# Designing a minibinder for phosphopantetheine adenylyltransferase

The starting design is an 80-residue minibinder with three helices joined by loops. It sits against phosphopantetheine adenylyltransferase from Eubacteriales, an enzyme of coenzyme A synthesis. Every structure and change in binding described here is computed, and none is measured.

Target sequence: MTTYVCPGSYDPVTSGHVDIIKRAMAHCDKLIIAVGDNSLKNSFFTLDEKIMFLKKVFKEYDKIEIESFTGLTVDFAEQKNASALVRGLRAVSDFEYEFQMAMLNKKLKPHVETIFMMANPDHSYISSGAVREFLKNNADITGLVPESIRQDMIALSNKKLMKNQE

Starting binder: MSEIEQIREEIRFLERALEALESPYPPPVDGVKGYSEQQKEMLRIGAANADDVHKEAAKKAAQKLLDEARAELKEREAAQ

Computed backbone of the complex, before any changes:
């Protein structure tokens, strides 16, 4: 049984994340989407909202499990008996950072590999940070996030922004 | 390679890892080729709004290893 972990903040999940996760599923028996939970930092979406979006996107995929975690990604992966972390690479500029992180993770937990999947060109420029900025400015996010959650995401973002104005 | 040089190599590796963890991610787009101007603008927005909640645990782990390696190096050099 081969288990992979796809870690991230998922604040929010994007079309880029979904593409990588769907492609990674073809190479493992179980894939855990690991949502980082840092109680010392406020994310734009709450942990529950982030998980709700992921569950809605992946509800028809029996291989997918969604869990939150704290601490090191490699510790979580080891706890789940995962053989690898899966990371997307969008451009050459990502490689230097991801290489250093993969080497650090390998030093910390030698049994956990890092597998890189190259981003689809159509998604290589998409990030959660860009989506959050677009949401804050009421910009169109069509294509940046899965269509199944786009309107729910806009509605939640608007509620947060109206509440912050008060 | 001597034990001291092995420790020095580990220190250099941990310093590079910490430098990467302090850097913005995704990286700035200056000089990046193969993207349209619209795509470059989205990359700039992403870099300006980057936040990886997992970085803090990794920073702590790398710093702890670095402190331990530096202490070990100092002890071994004093013993020579």
């Amino acid at each position: 049984m081969t288990t992979y972990v796809c870690p991230g903040s998922y604040d929010p999940v994007t079309s880029g994340h979904v593409d990588i996760i769907k492609r990674a599923m073809a190479h493992c028996d179980k894939l855990i989407i690991a949502v980082g939970d840092n109680s010392l930092k406020n994310s734009f979406f709450t942990l529950d909202e982030k998980i709700m979006f992921l569950k809605k996107v992946f509800k028809e995929y029996d291989k997918i499990e969604i869990e939150s975690f704290t601490g090191l990604t490699v510790d979580f992966a080891e706890q789940k008996n995962a053989s690898a972390l899966v990371r997307g690479l969008r451009a050459v500029s990502d490689f230097e950072y991801e290489f250093q992180m993969a080497m650090l993770n390998k030093k910390l937990k030698p049994h956990v590999e890092t597998i890189f999947m190259m981003a689809n060109p159509d998604h290589s420029y998409i990030s959660s940070g860009a989506v959050r900025e677009f949401l804050k400015n009421n910009a169109d996010i069509t294509g940046l996030v899965p269509e199944s959650i786009r309107q729910d995401m806009i509605a939640l973002s608007n509620k947060k922004l109206m509440k912050n104005q008060e | 390679m001597s034990e001291i040089e092995q420790i020095r190599e580990e220190i250099r590796f941990l310093e590079r890892a910490l430098e990467a963890l302090e850097s913005p991610y995704p990286p700035p787009v200056d000089g990046v080729k193969g993207y349209s101007e619209q795509q470059k603008e989205m990359l700039r927005i992403g870099a300006a709004n980057a936040d990886d909640v997992h970085k803090e645990a990794a920073k702590k782990a790398a710093q702890k290893l670095l402190d331990e390696a530096r202490a070990e190096l100092k002890e071994r050099e004093a013993a020579q």

Binder helices 1 and 3 lie along the target helix spanning S93 to L108, with binder F13 against target M103, L104 and K107. Helix 3 also reaches target L72 and T73, while helix 2 covers the target patch around Y125 and F134.

Each round makes one or more swaps in the reference, the best binder so far, and is compared with it.

## Round 1: M42E

What happens when a methionine in helix 2 becomes glutamate?

Prediction: The variant ranks lower and is dropped. Binder M42 rests against target Y125, F134 and L144. The variant cannot be placed reliably, so its contacts are unknown, but burying a charge among these largely nonpolar side chains is probably costly.

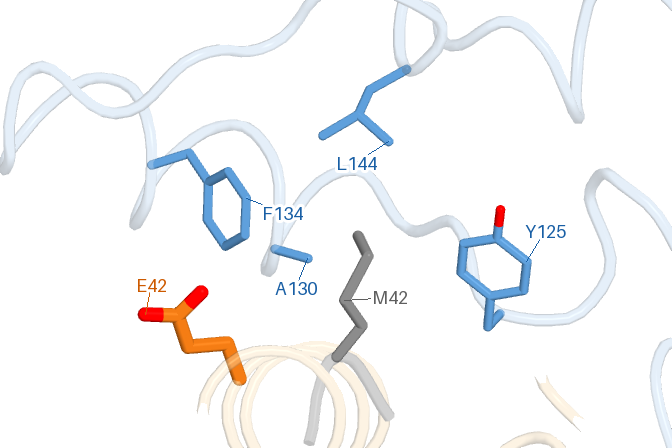
M42E laid onto the earlier pose near target Y125, A130, F134 and L144, with the old side chain gray, the new one orange and target residues blue. Only one of the repeated predictions is pictured each time, with dashes for its possible hydrogen bonds; the text goes by what most predictions agree on, which may be fewer bonds.

## Round 2: S23G, H54Q, A58L

How does a loop glycine fare alongside glutamine and leucine in helix 3?

Prediction: This design ranks higher and becomes the reference. Binder Q54 keeps the histidine's contact with target T73 and adds a hydrogen bond to N105. Where A58 only grazes target L72 and L104, L58 packs against both and reaches M101. Position 23 has no lasting contact either way. Fuller nonpolar packing and the new bond are both plausible causes, but their shares cannot be separated.

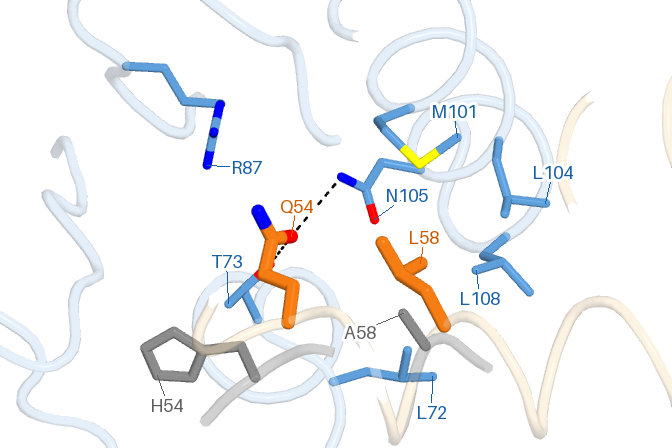
H54Q and A58L among target L72, T73, M101, L104 and N105.

## Round 3: Q39N

Does it matter if an amide side chain in helix 2 is one carbon shorter?

Prediction: The swap ranks lower, so Q39 stays. Both side chains touch target Y125, but the hydrogen bond from binder Y35 to target S124 disappears. Glutamine's length may support the spacing this bond needs.

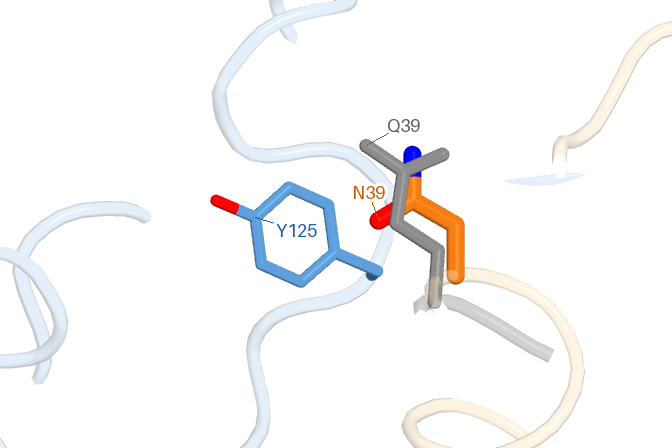
Q39N beside target Y125.

## Round 4: E10L

What comes of trading a helix 1 glutamate for leucine?

Prediction: The ranking hardly moves, and the reference stands. Binder E10 forms a salt bridge with target K107, which L10 only brushes. Binder L65 also loses touch with that lysine. The bridge appears dispensable here, perhaps because pairing charges also means giving up their interactions with water.

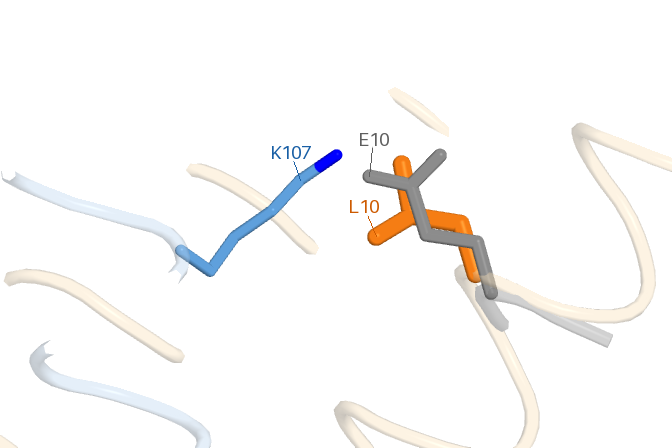
E10L beside target K107.

## Round 5: E10Y, Q54V, A62Y

What do tyrosines in helices 1 and 3 do together with valine at position 54?

Prediction: The combination ranks far lower and is discarded. In the reference, binder E10 pairs with target K107, Q54 bonds to target N105, and A62 sits against target L104. No dependable pose emerges for the variant. Valine cannot make glutamine's hydrogen bond, and tyrosine may crowd position 62, but neither explanation is tested alone.

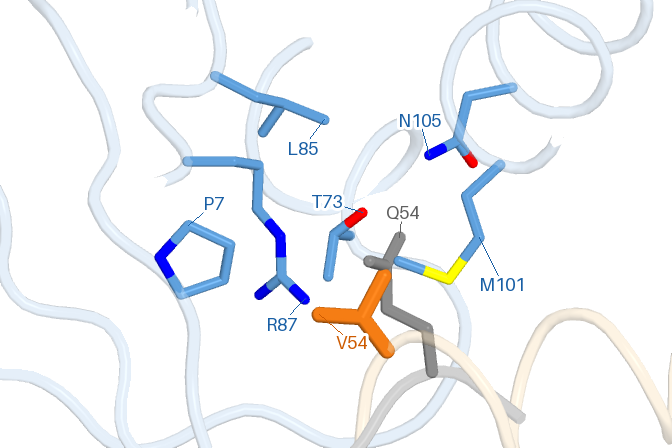
Q54V with target P7, T73, R87, M101 and N105.

## Round 6: R16K, A57V, A62V

How does the design respond when two helix 3 alanines become valine and a helix 1 arginine becomes lysine?

Prediction: It ranks lower, leaving the reference in place. Binder K16 touches target Q100 as arginine does. V57 keeps target G71 and L72 and adds N38, while V62 stays on target L104. However, binder L58 loses that leucine, and binder V53 shifts away from target G8 and G36. The branched valines may nudge helix 3 out of a close fit.

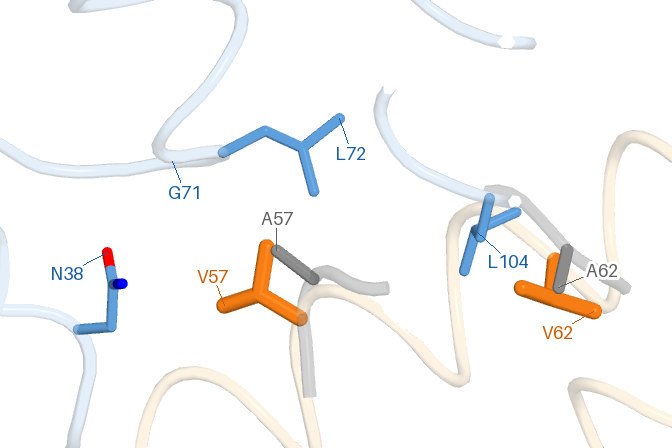
A57V and A62V against target N38, G71, L72 and L104.

## Round 7: A20K, L21Y, L65I

What follows from larger side chains in helix 1 and an isoleucine in helix 3?

Prediction: These swaps rank lower and are not kept. Binder K20 retains alanine's contact with target Y97, reaches E96 and forms a salt bridge with D94. Position 21 moves from target M101 to Y97 and L104. On helix 3, I65 only skims target K107, where leucine packs, and binder A61 and A62 lose their packing. The loosening of helix 3 may outweigh the new bridge.

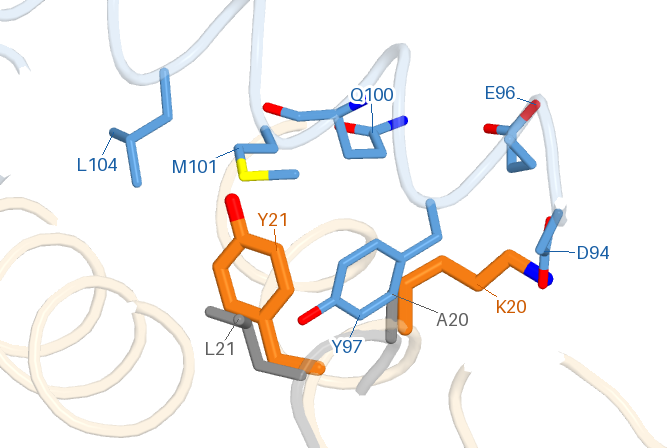
A20K and L21Y near target D94, E96, Y97, M101 and L104.

## Round 8: Y25P, M42A, K74E

What is the effect of a loop proline, a smaller residue in helix 2 and a charge reversal in helix 3?

Prediction: The variant ranks about level with the reference, which is retained. Binder Y25 hydrogen-bonds to target R87 and E98, whereas P25 bonds through its backbone to target S93. A42 keeps target F134 but loses Y125 and L144, and binder V32 and Y35 now meet that tyrosine. Position 74 stays off the interface. The new contacts may offset the losses, which suggests that glutamate's charge matters more in round 1 than the missing methionine.

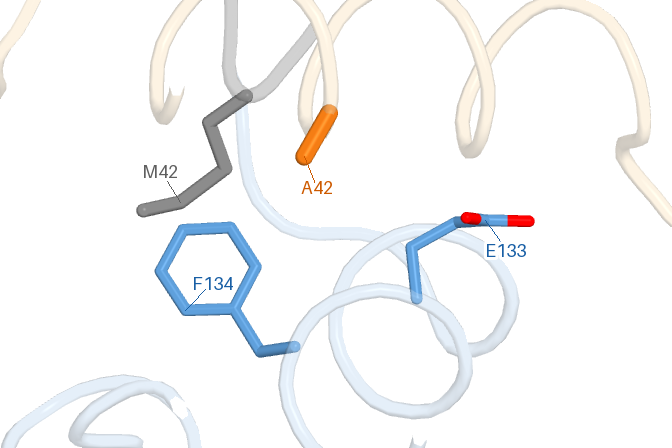
M42A near target E133 and F134, with the old binder laid onto the new pose.

## Round 9: F13M, V29N, Q54L

How do methionine in helix 1, asparagine in a loop and leucine in helix 3 fare together?

Prediction: They rank lower, and none is carried forward. Binder F13 spans target M103, L104 and K107, but M13 reaches only the lysine. N29 exchanges packing on target V92 for a hydrogen bond to S93. L54 keeps target T73 and adds P7 and F69, but cannot bond to N105. Losing this bond or the broad aromatic ring could explain the decline.

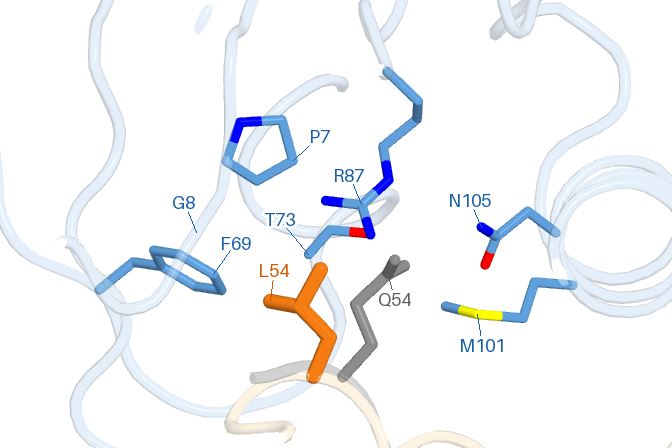
Q54L among target P7, F69, T73 and N105.

## Round 10: A61M

What does a long, flexible side chain do at position 61 of helix 3?

Prediction: The rank is essentially unchanged, so A61 remains. Methionine touches the same target residues as alanine, L72 and L108, while binder A62 and L65 lose their contacts. The site seems to accept extra bulk without net benefit.

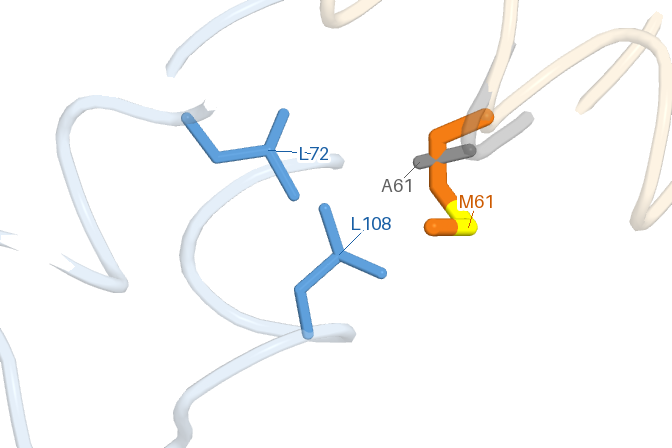
A61M beside target L72 and L108.

## Round 11: K55R

Does exchanging one positive residue for another in helix 3 make a difference?

Prediction: Arginine ranks higher and joins the reference. Binder K55 scarcely reaches target Y97, whereas R55 hydrogen-bonds to it. Since the charge is the same, arginine's reach and broad hydrogen-bonding tip are the likely advantage. The gain comes even though binder D52 now lies near target E98, which is also negative.

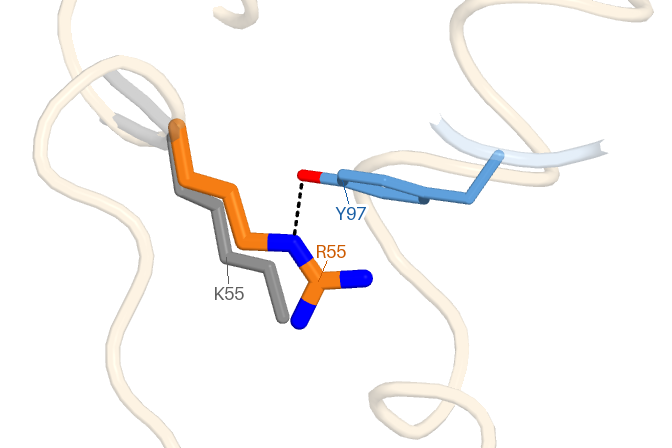
K55R beside target Y97.

## Round 12: Q54H, R55K, R76A

What if positions 54 and 55 revert to their starting residues while an arginine further along helix 3 becomes alanine?

Prediction: The result ranks far lower, and the reference holds. Binder Q54, which now touches target R87 and bonds to N105, gives way to a histidine resting on target T73. K55 loses the bond to target Y97, and binder D52 loses its salt bridge with target R87. Position 76 makes no stable contact in either design. Disruption of this polar network is the likely cause, consistent with round 11.

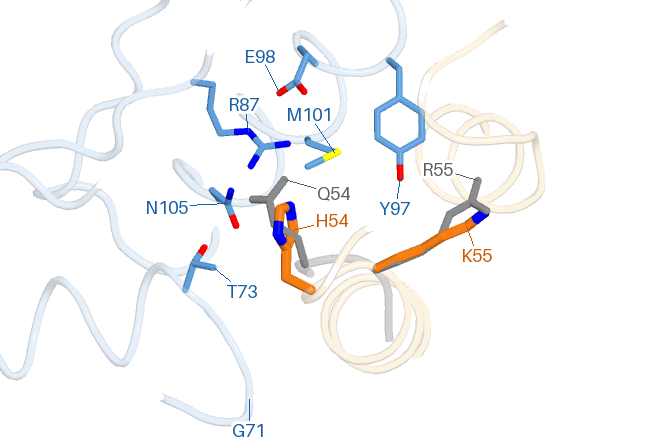
Q54H and R55K near target T73, R87, Y97 and N105.

## Round 13: A17L, P27D, Q54L

Where do leucines in helices 1 and 3, plus a loop aspartate, leave the design?

Prediction: It ranks far lower and is set aside. In the reference, binder A17 lightly touches target Q100, M101 and L104, P27 grazes target S93, and Q54 bonds to target N105. The variant has no trustworthy pose to explain the drop. Crowding at 17, a looser loop and the missing amide at 54 are all possibilities.

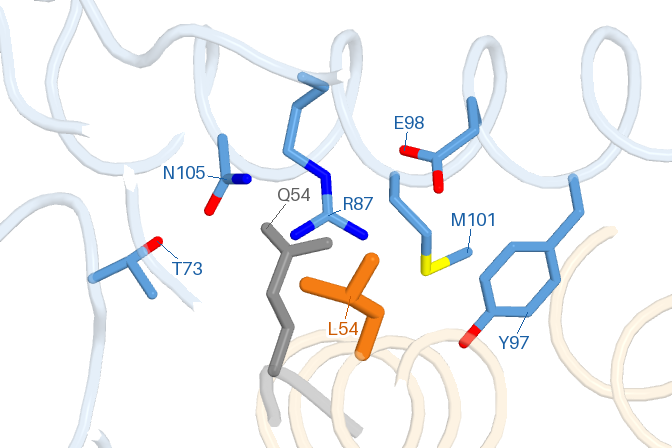
Q54L laid onto the earlier pose, with target T73, R87, M101 and N105.

## Round 14: A20L, N49K, A50D

What happens with leucine in helix 1 and a pair of charged residues in the loop after helix 2?

Prediction: The trio ranks higher and makes the new reference. Binder A20 has only glancing contact with target Y97 and M101, while L20 lies against target E96, Y97 and Q100. Unlike A50, which has no lasting contact, D50 touches target S128, bonds to the backbone of G129 and forms a salt bridge with R132. K49 preserves asparagine's contacts with target G129 and R132. L20 and D50 look like the main contributors, though neither is tested alone.

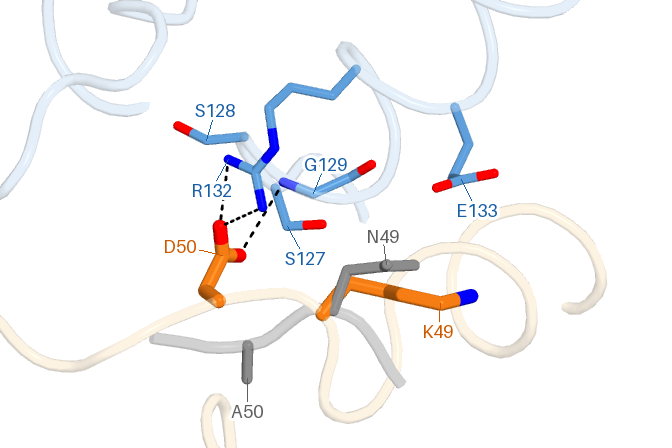
N49K and A50D beside target S128, G129, R132 and E133.

## Round 15: R16Q, K49A, L58F

How does removing positive charges from helix 1 and a loop combine with an aromatic ring in helix 3?

Prediction: This variant ranks far lower and is not adopted. Binder R16 forms a salt bridge with target E96, whereas Q16 merely brushes target Q100. A49 keeps the backbone bond to target R132. F58 retains leucine's partners and adds target N105, while binder P26 and P27 lose target R90. The lost bridge, the shifted loop or crowding by the ring may be responsible.

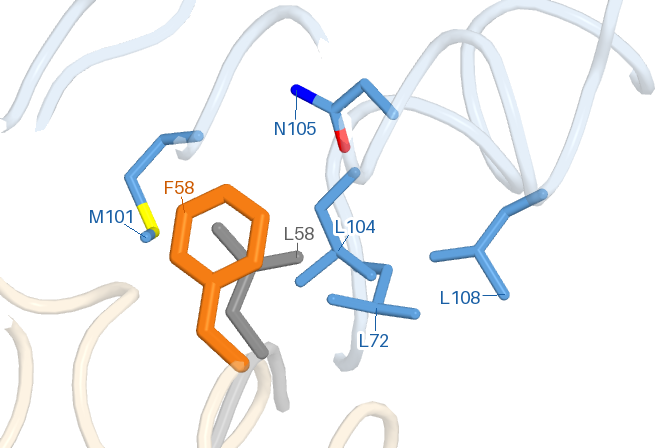
L58F among target L72, M101, L104, N105 and L108.

## Round 16: E10I

What does isoleucine do in place of the glutamate at position 10 of helix 1?

Prediction: Isoleucine ranks lower, so E10 is kept. The salt bridge with target K107 vanishes, and I10 finds no steady partner. Further away, binder Y25 switches its hydrogen bond from target R87 to E98. Because E10L removes the same bridge from an earlier reference with little effect, the bridge alone does not explain this result.

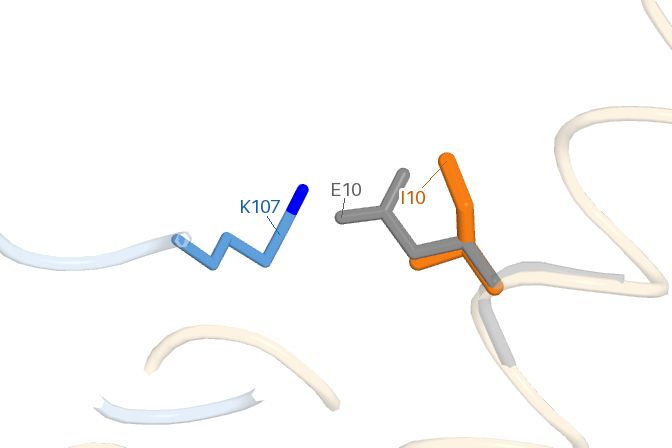
E10I beside target K107.

## The final design

The best design is the one from round 14, which carries A20L, S23G, N49K, A50D, H54Q, K55R and A58L. It ranks far higher than the start in predicted binding, and its interface is modelled with confidence.

Final binder: MSEIEQIREEIRFLERALELLEGPYPPPVDGVKGYSEQQKEMLRIGAAKDDDVQREALKKAAQKLLDEARAELKEREAAQ

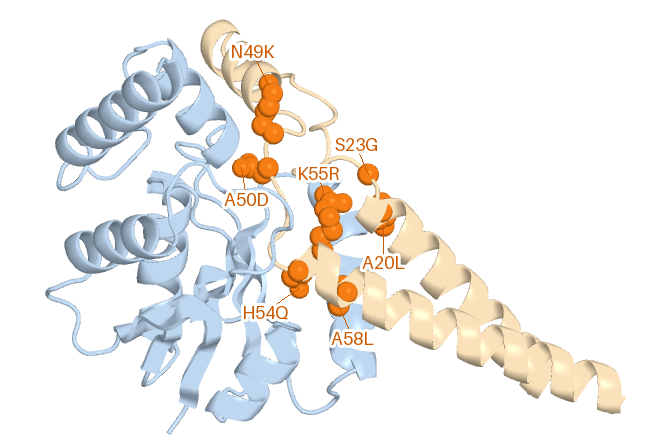
The final complex, with the target pale blue, the binder pale orange and side chains that differ from the start as orange spheres.

## What this target wants from a binder

The predictions favor nonpolar packing along the target helix around Y97 to L108. The binder supplies an aromatic ring at 13 and leucines at 20, 21, 58 and 65, with small alanines at 57 and 62. On helix 2, binder Q39 is preferred to the shorter asparagine, and M42, L43 and I45 cover the patch around target Y125 and F134.

The favored designs also place polar groups precisely. Binder D50 pairs with target R132, D52 with target R87 and R16 with target E96, while Q54 bonds to target N105. Arginine at 55 is the only gain isolated by a single swap, although its bond to target Y97 is not among the final contacts. Glutamate is the safest choice at 10, with leucine tolerated in an earlier design.

The predictions argue against a negative charge at binder position 42. They also suggest caution about replacing Q54, enlarging A17, A57 or A62, or putting phenylalanine at 58, though that evidence comes only from combined swaps.